# Fitting a nanobody to the hydrophobic face of S100-B

This site on the calcium-binding protein S100-B posed a problem of mixed chemistry: a binder had to cover aromatic and aliphatic side chains on several helices while accommodating the charged residues around them.

Target sequence: MSELEKAMIAIIEAFHQYSGKEGDKHKLKKSELKELINNELSHFLGEIKDQETVDKVMEALDCDGDAECDFQEFVAFIAMVTAACHEFFEQE

Starting nanobody (VHH) sequence: QLQLVESGGGLVQAGGSMRLSCAASRNIRLYSTGWHRQAPGKQRELVAKIIGAYPRYADSVKGRFTISRDNTKNTVYLQMNSLKVEDTAVYYCAAVDILSLNRYWGQGTQVTVSS

Co-folded model of the target and the binder:
Amino acid sequence: MSELEKAMIAIIEAFHQYSGKEGDKHKLKKSELKELINNELSHFLGEIKDQETVDKVMEALDCDGDAECDFQEFVAFIAMVTAACHEFFEQE
Amino acid sequence: QLQLVESGGGLVQAGGSMRLSCAASRNIRLYSTGWHRQAPGKQRELVAKIIGAYPRYADSVKGRFTISRDNTKNTVYLQMNSLKVEDTAVYYCAAVDILSLNRYWGQGTQVTVSS
């Protein structure tokens, strides 16, 4: 298994670890997304302590307006973060 | 739209210290933030930037400058120590929205280092 394939599996596993703790196990609620970010992405995004930041993330990702994040929306979020980090670590 | 306002610039003697502040008009938790500078007749250059826990510095300022943030005050800082005449420039605050990659600039603050 390539390093890229391992990274993709890690993304899938992170989603499922946090989704469905309450209600629909195929979607992330705001609280589950906040927990995921704080436990898994805190070095890139910082710790989220406020509701306003959680709301901003959900609004950017929630295409259908149900206030929950499905896997496709979660992957888009990972791509956004990855792109921001790529730009940031690019030397010029 | 994010607005950035720099402060803390002015005149300082070589070897001295100065702290710049950048006040953001809204929450900056989902922004990478940084400082650039432009001396007369030169191109704007990166000084320092930070995303989450990861600061980065231009080689010319490593060990002398420190970037930091206070997210509760929506403020970015640049602590400048051991200042040199060549640090004289207009210093600009910058922010990049992590979710959109849109970039925002402040209007700048003058730093003048005299010998």
């Amino acid at each position: 298994m390539s390093e890229l394939e391992k990274a993709m599996i890690a993304i899938i596993e992170a989603f499922h670890q946090y989704s469905g703790k309450e209600g629909d196990k195929h979607k992330l609620k705001k609280s589950e997304l906040k927990e995921l970010i704080n436990n898994e992405l805190s070095h890139f995004l910082g710790e989220i302590k406020d509701q306003e930041t959680v709301d901003k993330v959900m609004e950017a990702l929630d295409c259908d307006g149900d206030a929950e994040c499905d896997f496709q929306e979660f992957v888009a979020f990972i791509a956004m973060v990855t792109a921001a980090c790529h730009e940031f670590f690019e030397q010029e | 739209q994010l607005q950035l306002v720099e402060s803390g610039g002015g005149l300082v003697q070589a070897g001295g210290s100065m702290r710049l502040s950048c006040a953001a008009s809204r929450n900056i938790r989902l922004y990478s933030t940084g400082w650039h500078r432009q001396a007369p007749g030169k191109q704007r250059e990166l000084v320092a930037k930070i995303i989450g826990a990861y600061p980065r510095y231009a080689d010319s300022v490593k060990g002398r400058f420190t970037i930091s943030r206070d997210n509760t005050k929506n403020t970015v800082y640049l602590q400048m120590n051991s200042l040199k005449v060549e640090d004289t420039a207009v210093y600009y605050c910058a922010a990049v929205d992590i979710l959109s990659l849109n970039r925002y600039w402040g209007q700048g603050t003058q730093v003048t280092v005299s010998s």

All structures and outcomes here came from computation, and none was measured experimentally. Each variant was compared with the parent sequence, meaning the best design at that point. Numbering is sequential along each chain and follows no antibody scheme.

## p.Arg29Asn, p.Lys49Tyr and p.Tyr54His

The variant combining p.Arg29Asn, p.Lys49Tyr and p.Tyr54His was expected to bind more weakly than the parent sequence. Binder Arg29 had formed a salt bridge with target Asp50, while binder Lys49 had engaged target Phe88 and binder Tyr54 had rested against target His43, Phe44 and Phe89. The variant could not be placed reliably, and no single edit could be blamed.

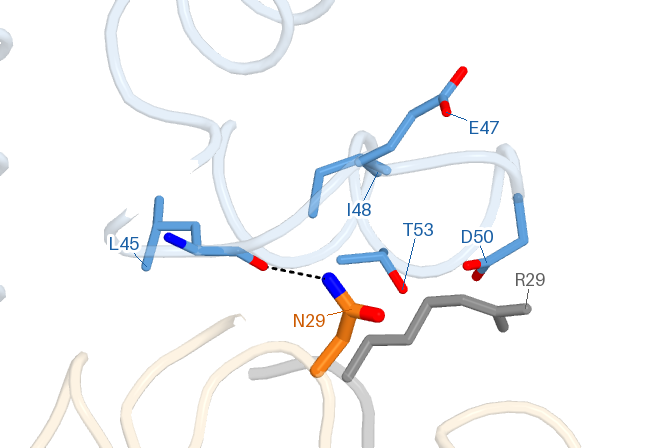
The p.Arg29Asn edit, with the old side chain gray, the new one orange, and target residues including Ile48, Asp50 and Thr53 blue. These views use one predicted model apiece and draw its polar contacts as dashes; the text follows the consensus of the predictions, so the two can differ.

## p.Leu99Val

When p.Leu99Val was introduced, the predicted complex was far weaker. This CDR3 leucine had contacted target Lys56, Phe77 and Met80. Valine is shorter and probably lacked the reach, although no dependable structure emerged to show it.

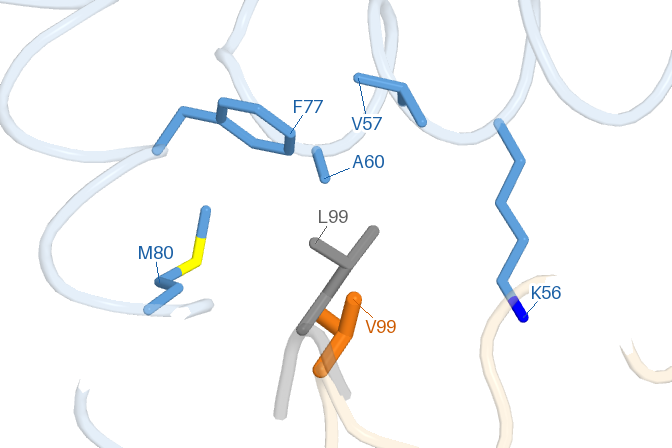
The p.Leu99Val edit beside target Lys56, Phe77 and Met80.

## p.Arg56Trp

Predicted binding dropped with p.Arg56Trp. The CDR2 arginine had lain against target Phe88 and Phe89. A rigid indole may have fitted those rings less well than a flexible chain ending in a flat guanidinium, but its placement remained uncertain.

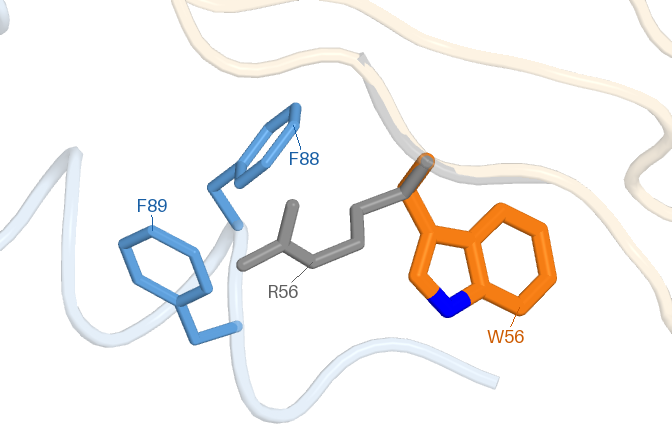
The p.Arg56Trp edit beside target Phe88 and Phe89.

## p.Ile51Leu

The p.Ile51Leu variant was expected to bind more tightly, and it became the parent sequence. This CDR2 residue met target Cys85 and Phe88 before and after, so its partners alone did not explain the gain. Moving the branch away from the backbone may have let the same hydrophobic volume settle more comfortably.

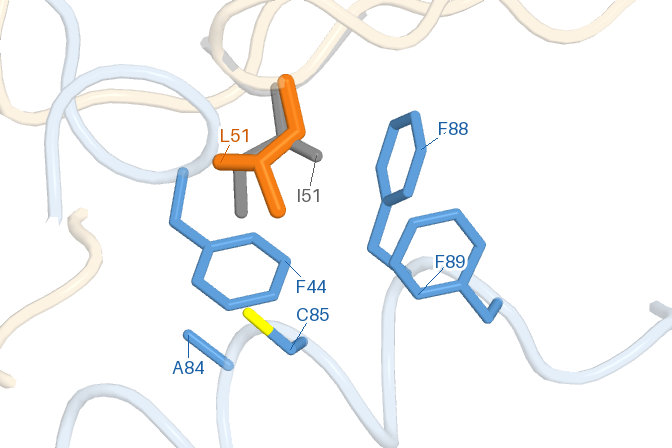
The p.Ile51Leu edit among target Phe44, Cys85 and Phe88.

## p.Leu51Arg

With p.Leu51Arg, the modelled complex was much weaker. No trustworthy arrangement was found, but the leucine's position against target Cys85 and Phe88 suggested a cause: arginine would bring a charge into nonpolar surroundings, with little to repay the loss of water.

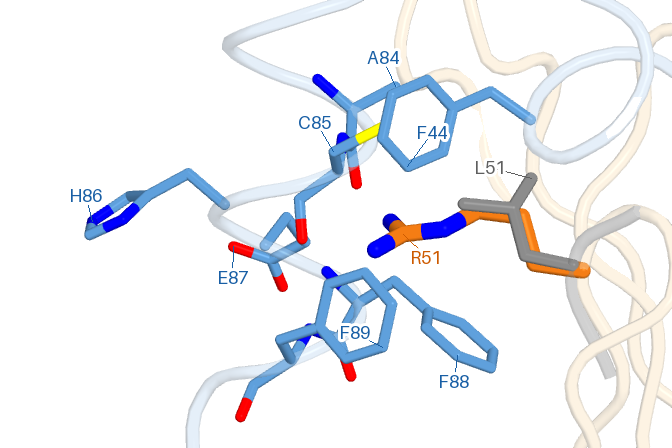
The p.Leu51Arg edit, overlaid on the earlier pose near target Phe44, Cys85 and Phe88.

## p.Tyr31Phe, p.Ser32Lys and p.Gly52Asp

Computed binding fell sharply given p.Tyr31Phe, p.Ser32Lys and p.Gly52Asp. In CDR1, Tyr31 had hydrogen-bonded to target Lys56 and Ser32 had touched target Phe88, while Gly52 in CDR2 had grazed target His43, Phe44 and Gly46. Losing the tyrosine hydroxyl or putting charges beside aromatic rings could each have hurt, and the variant's geometry was unresolved.

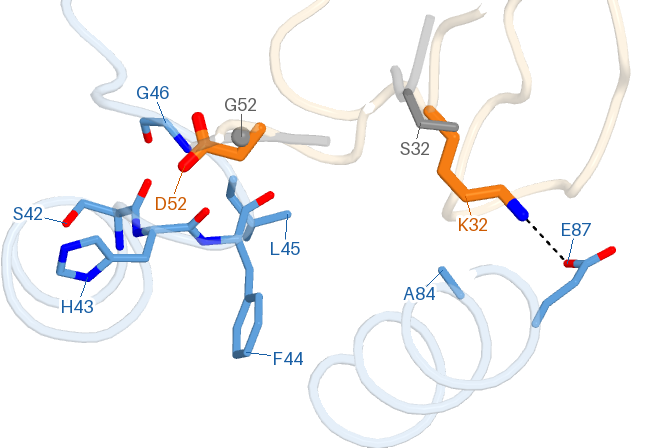
The p.Gly52Asp and p.Ser32Lys edits with target His43, Phe44, Ala84 and Glu87.

## p.Ser32Thr, p.Lys49Ala and p.Arg56Asp

One would have expected far weaker binding from the variant carrying p.Ser32Thr, p.Lys49Ala and p.Arg56Asp. The original residues had all leaned on target Phe88, and binder Lys49 had also hydrogen-bonded to its backbone. No reliable model resulted, but the edits plausibly uncovered that ring while adding negative charge near an acidic stretch of the target.

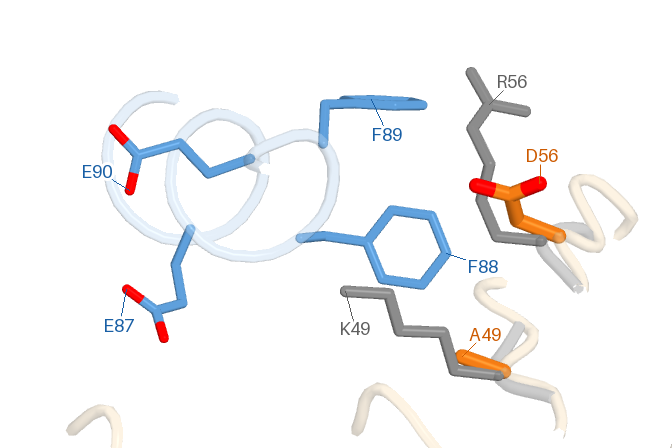
The p.Lys49Ala and p.Arg56Asp edits, superimposed on the earlier pose beside target Glu87, Phe88, Phe89 and Glu90.

## p.Arg29Gln, p.Ile50Tyr and p.Leu99Asn

Introducing p.Arg29Gln, p.Ile50Tyr and p.Leu99Asn made the predicted complex far weaker. The binder lost the charge that had paired with target Asp50, gained bulk where it had only brushed target Phe88, and acquired a polar amide where leucine had met target Phe77 and Met80. The new contacts could not be established, nor the effects separated.

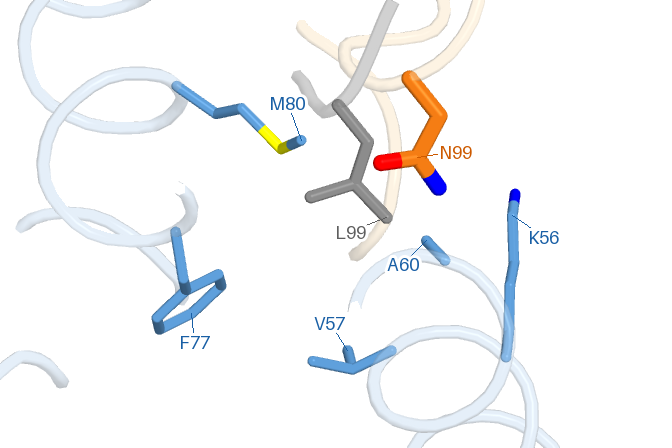
The p.Leu99Asn edit, laid onto the earlier pose near target Phe77 and Met80.

## p.Pro55Leu

Predicted binding rose with p.Pro55Leu, and the edit was carried forward. The CDR2 proline had made no consistent contact, and leucine only skimmed target Phe88. Nearby, however, binder Lys49 gained a salt bridge to target Glu92, binder Tyr54 reached target Phe88, and binder Arg56 hydrogen-bonded to that residue's backbone. Replacing proline may have let the loop adjust, outweighing a lost salt bridge between binder Asp97 and target Lys56.

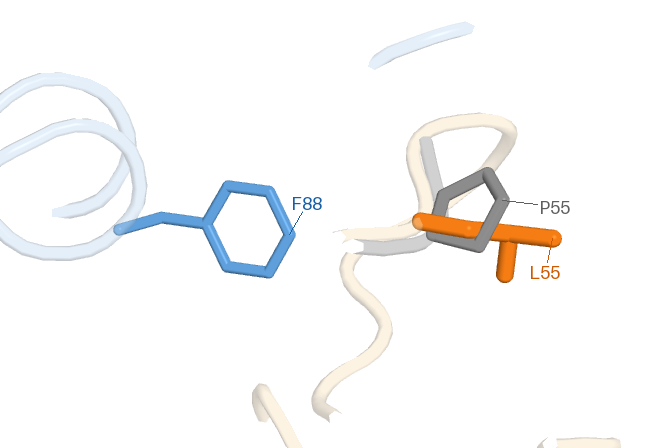
The p.Pro55Leu edit beside target Phe88.

## p.Gly52Ala

The p.Gly52Ala variant was expected to bind more weakly than its parent sequence. Alanine settled against target Phe44 and Leu45, where glycine had made only glancing contact with the surface, but binder Arg56 lost a hydrogen bond to the backbone of target Glu90. Even a methyl group may have shifted CDR2 at a net cost.

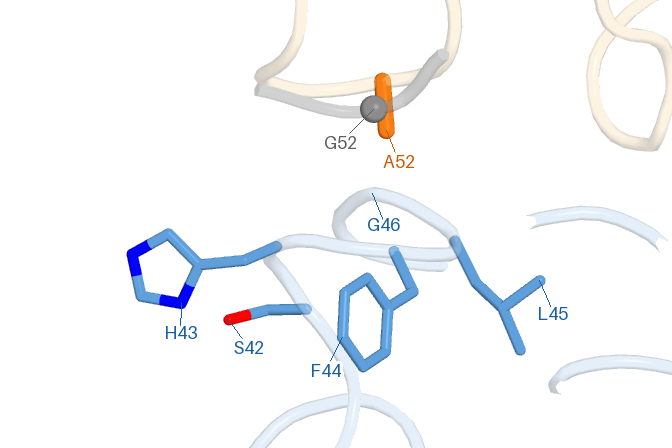
The p.Gly52Ala edit beside target His43, Phe44 and Leu45.

## p.Lys49Val, p.Ile50Trp and p.Val96Tyr

Once p.Lys49Val, p.Ile50Trp and p.Val96Tyr were introduced, the computed complex was much weaker. Valine could reproduce neither the lysine's hydrogen bond to target Phe88 nor its salt bridge with target Glu92. Binder Ile50 and Val96 had scarcely reached target Phe88 and Glu87, respectively, and large rings there may have disturbed the loops, though no convincing structure was obtained.

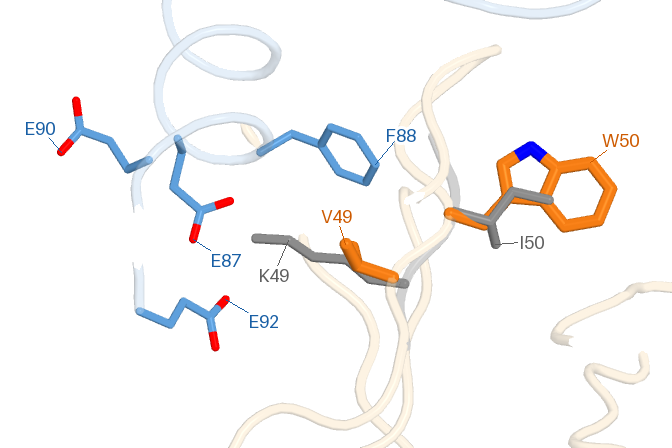
The p.Lys49Val and p.Ile50Trp edits, overlaid on the earlier pose near target Glu87, Phe88 and Glu92.

## p.Asn27Arg

Modelled binding dropped steeply given p.Asn27Arg. The CDR1 asparagine had hydrogen-bonded to target Asp50 and Thr53. Arginine instead formed salt bridges with target Asp50 and Glu52, and binder Arg29 gained a hydrogen bond to the backbone of target Glu47. These attractive-looking contacts did not explain the loss, although exposed ion pairs often contribute little.

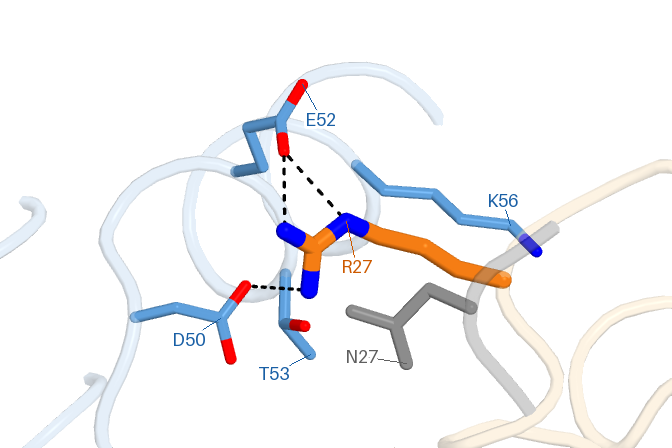
The p.Asn27Arg edit with target Asp50, Glu52 and Thr53.

## p.Leu99Val alongside Leu51 and Leu55

Made from the updated parent sequence, the p.Leu99Val variant was expected to bind more weakly. This time the contacts could be read: valine touched target Ala60 in place of Phe77 and Met80. Binder Asp97 regained its salt bridge with target Lys56, but this apparently could not make up for the shorter hydrophobic reach.

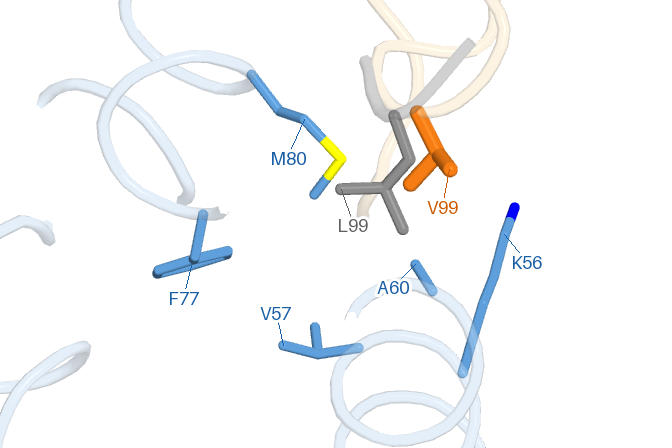
The p.Leu99Val edit among target Ala60, Phe77 and Met80.

## p.Leu30Tyr

With p.Leu30Tyr in place, the predicted complex was far weaker. The CDR1 leucine had nestled against target Thr53, Lys56 and Val57 along a helix. Tyrosine was perhaps too long and flat for that space, though the variant could not be positioned with confidence.

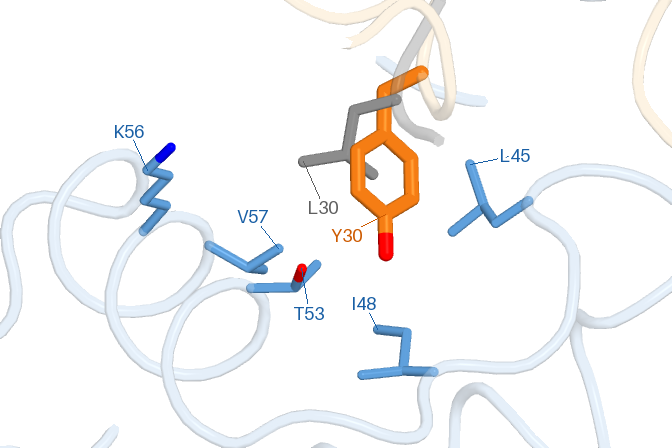
The p.Leu30Tyr edit beside target Thr53, Lys56 and Val57.

## p.Arg26Lys, p.Arg29His and p.Ser32Phe

Computed binding rose given p.Arg26Lys, p.Arg29His and p.Ser32Phe, and these CDR1 edits entered the parent sequence. Where serine had by then only grazed target Phe88, phenylalanine covered target Ala84, Glu87 and Phe88. Histidine gave up the arginine's salt bridge with target Asp50, but hydrogen-bonded to the backbone of target Leu45 and lay against target Ile48 and Thr53. Binder Lys26 made no lasting contact, whereas arginine had brushed target Lys56.

Elsewhere, binder Ile98 reached target Val81, while hydrogen bonds were lost from binder Asn27 to target Asp50 and from binder Arg56 to the target backbone. Better packing may have outweighed the polar losses, but no edit could be credited alone.

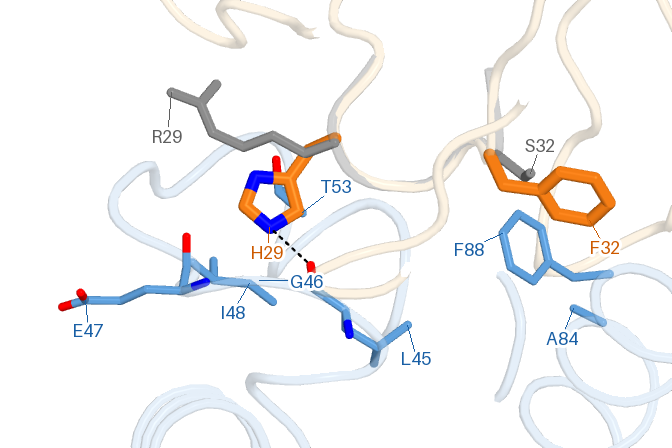
The p.Arg29His and p.Ser32Phe edits with target Leu45, Ile48, Thr53, Ala84 and Phe88.

## p.Leu30Asp, p.Gly52Ser and p.Arg103Leu

One would have expected the variant with p.Leu30Asp, p.Gly52Ser and p.Arg103Leu to bind far more weakly. It put a carboxylate where leucine had met target Thr53, Lys56 and Val57, added a side chain near target His43 and Phe44, and removed the CDR3 arginine that had paired with target Glu87. Any of these might have contributed, and the binding mode was left uncertain.

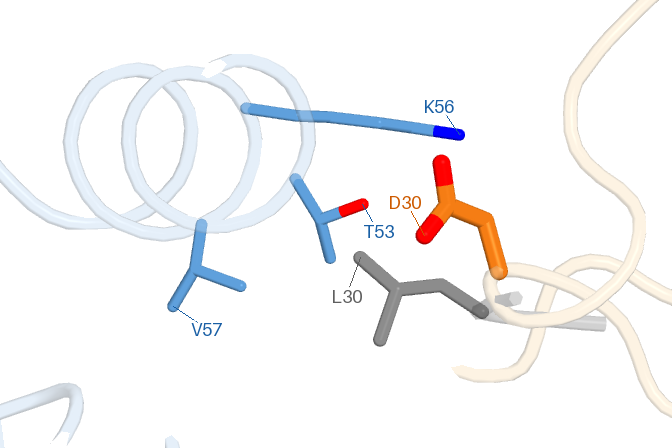
The p.Leu30Asp edit, superimposed on the earlier pose beside target Thr53, Lys56 and Val57.

## The design with p.Arg26Lys, p.Arg29His, p.Ser32Phe, p.Ile51Leu and p.Pro55Leu

The best design overall carried these five edits. Its interface was modelled with confidence, and it was predicted to bind far better than the starting nanobody.

Final sequence: QLQLVESGGGLVQAGGSMRLSCAASKNIHLYFTGWHRQAPGKQRELVAKILGAYLRYADSVKGRFTISRDNTKNTVYLQMNSLKVEDTAVYYCAAVDILSLNRYWGQGTQVTVSS

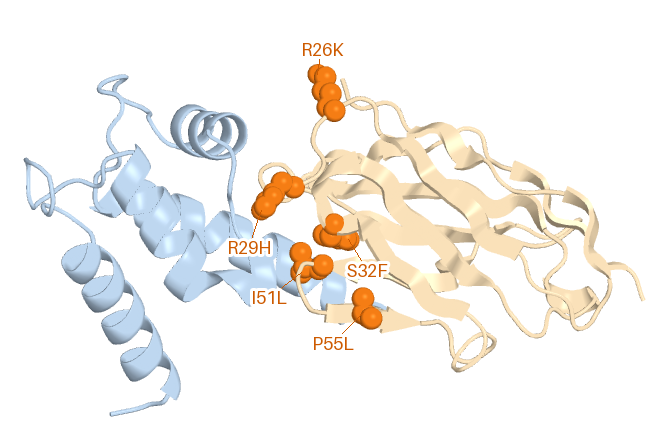
The whole final complex, with the target pale blue, the binder pale orange and side chains that differ from the start as orange spheres.

## What S100-B asked of a binder

The predictions favored well-fitted hydrophobic side chains on the target's helices: binder Leu30 against target Val57, Leu51 against target Cys85 and Phe88, and Leu99 reaching target Phe77 and Met80, with binder Ile98 and Leu101 around target Ala84. Target Phe88 was a focus, also surrounded by binder Phe32, Lys49, Tyr54 and Arg56. The preferred design added hydrogen bonds to the target backbone from binder His29, Lys49 and the main chain of Ala53, and a salt bridge from binder Arg103 to target Glu87. In CDR2, glycine was favored at 52, and leucine over proline at 55.

The clearest things to avoid in the binder, each tested alone, were arginine at 27 or 51, tyrosine at 30, alanine at 52, tryptophan at 56 and the shorter valine at 99. Overall, the predictions favored a close nonpolar fit, and extra bulk or new salt bridges were no assurance of improvement.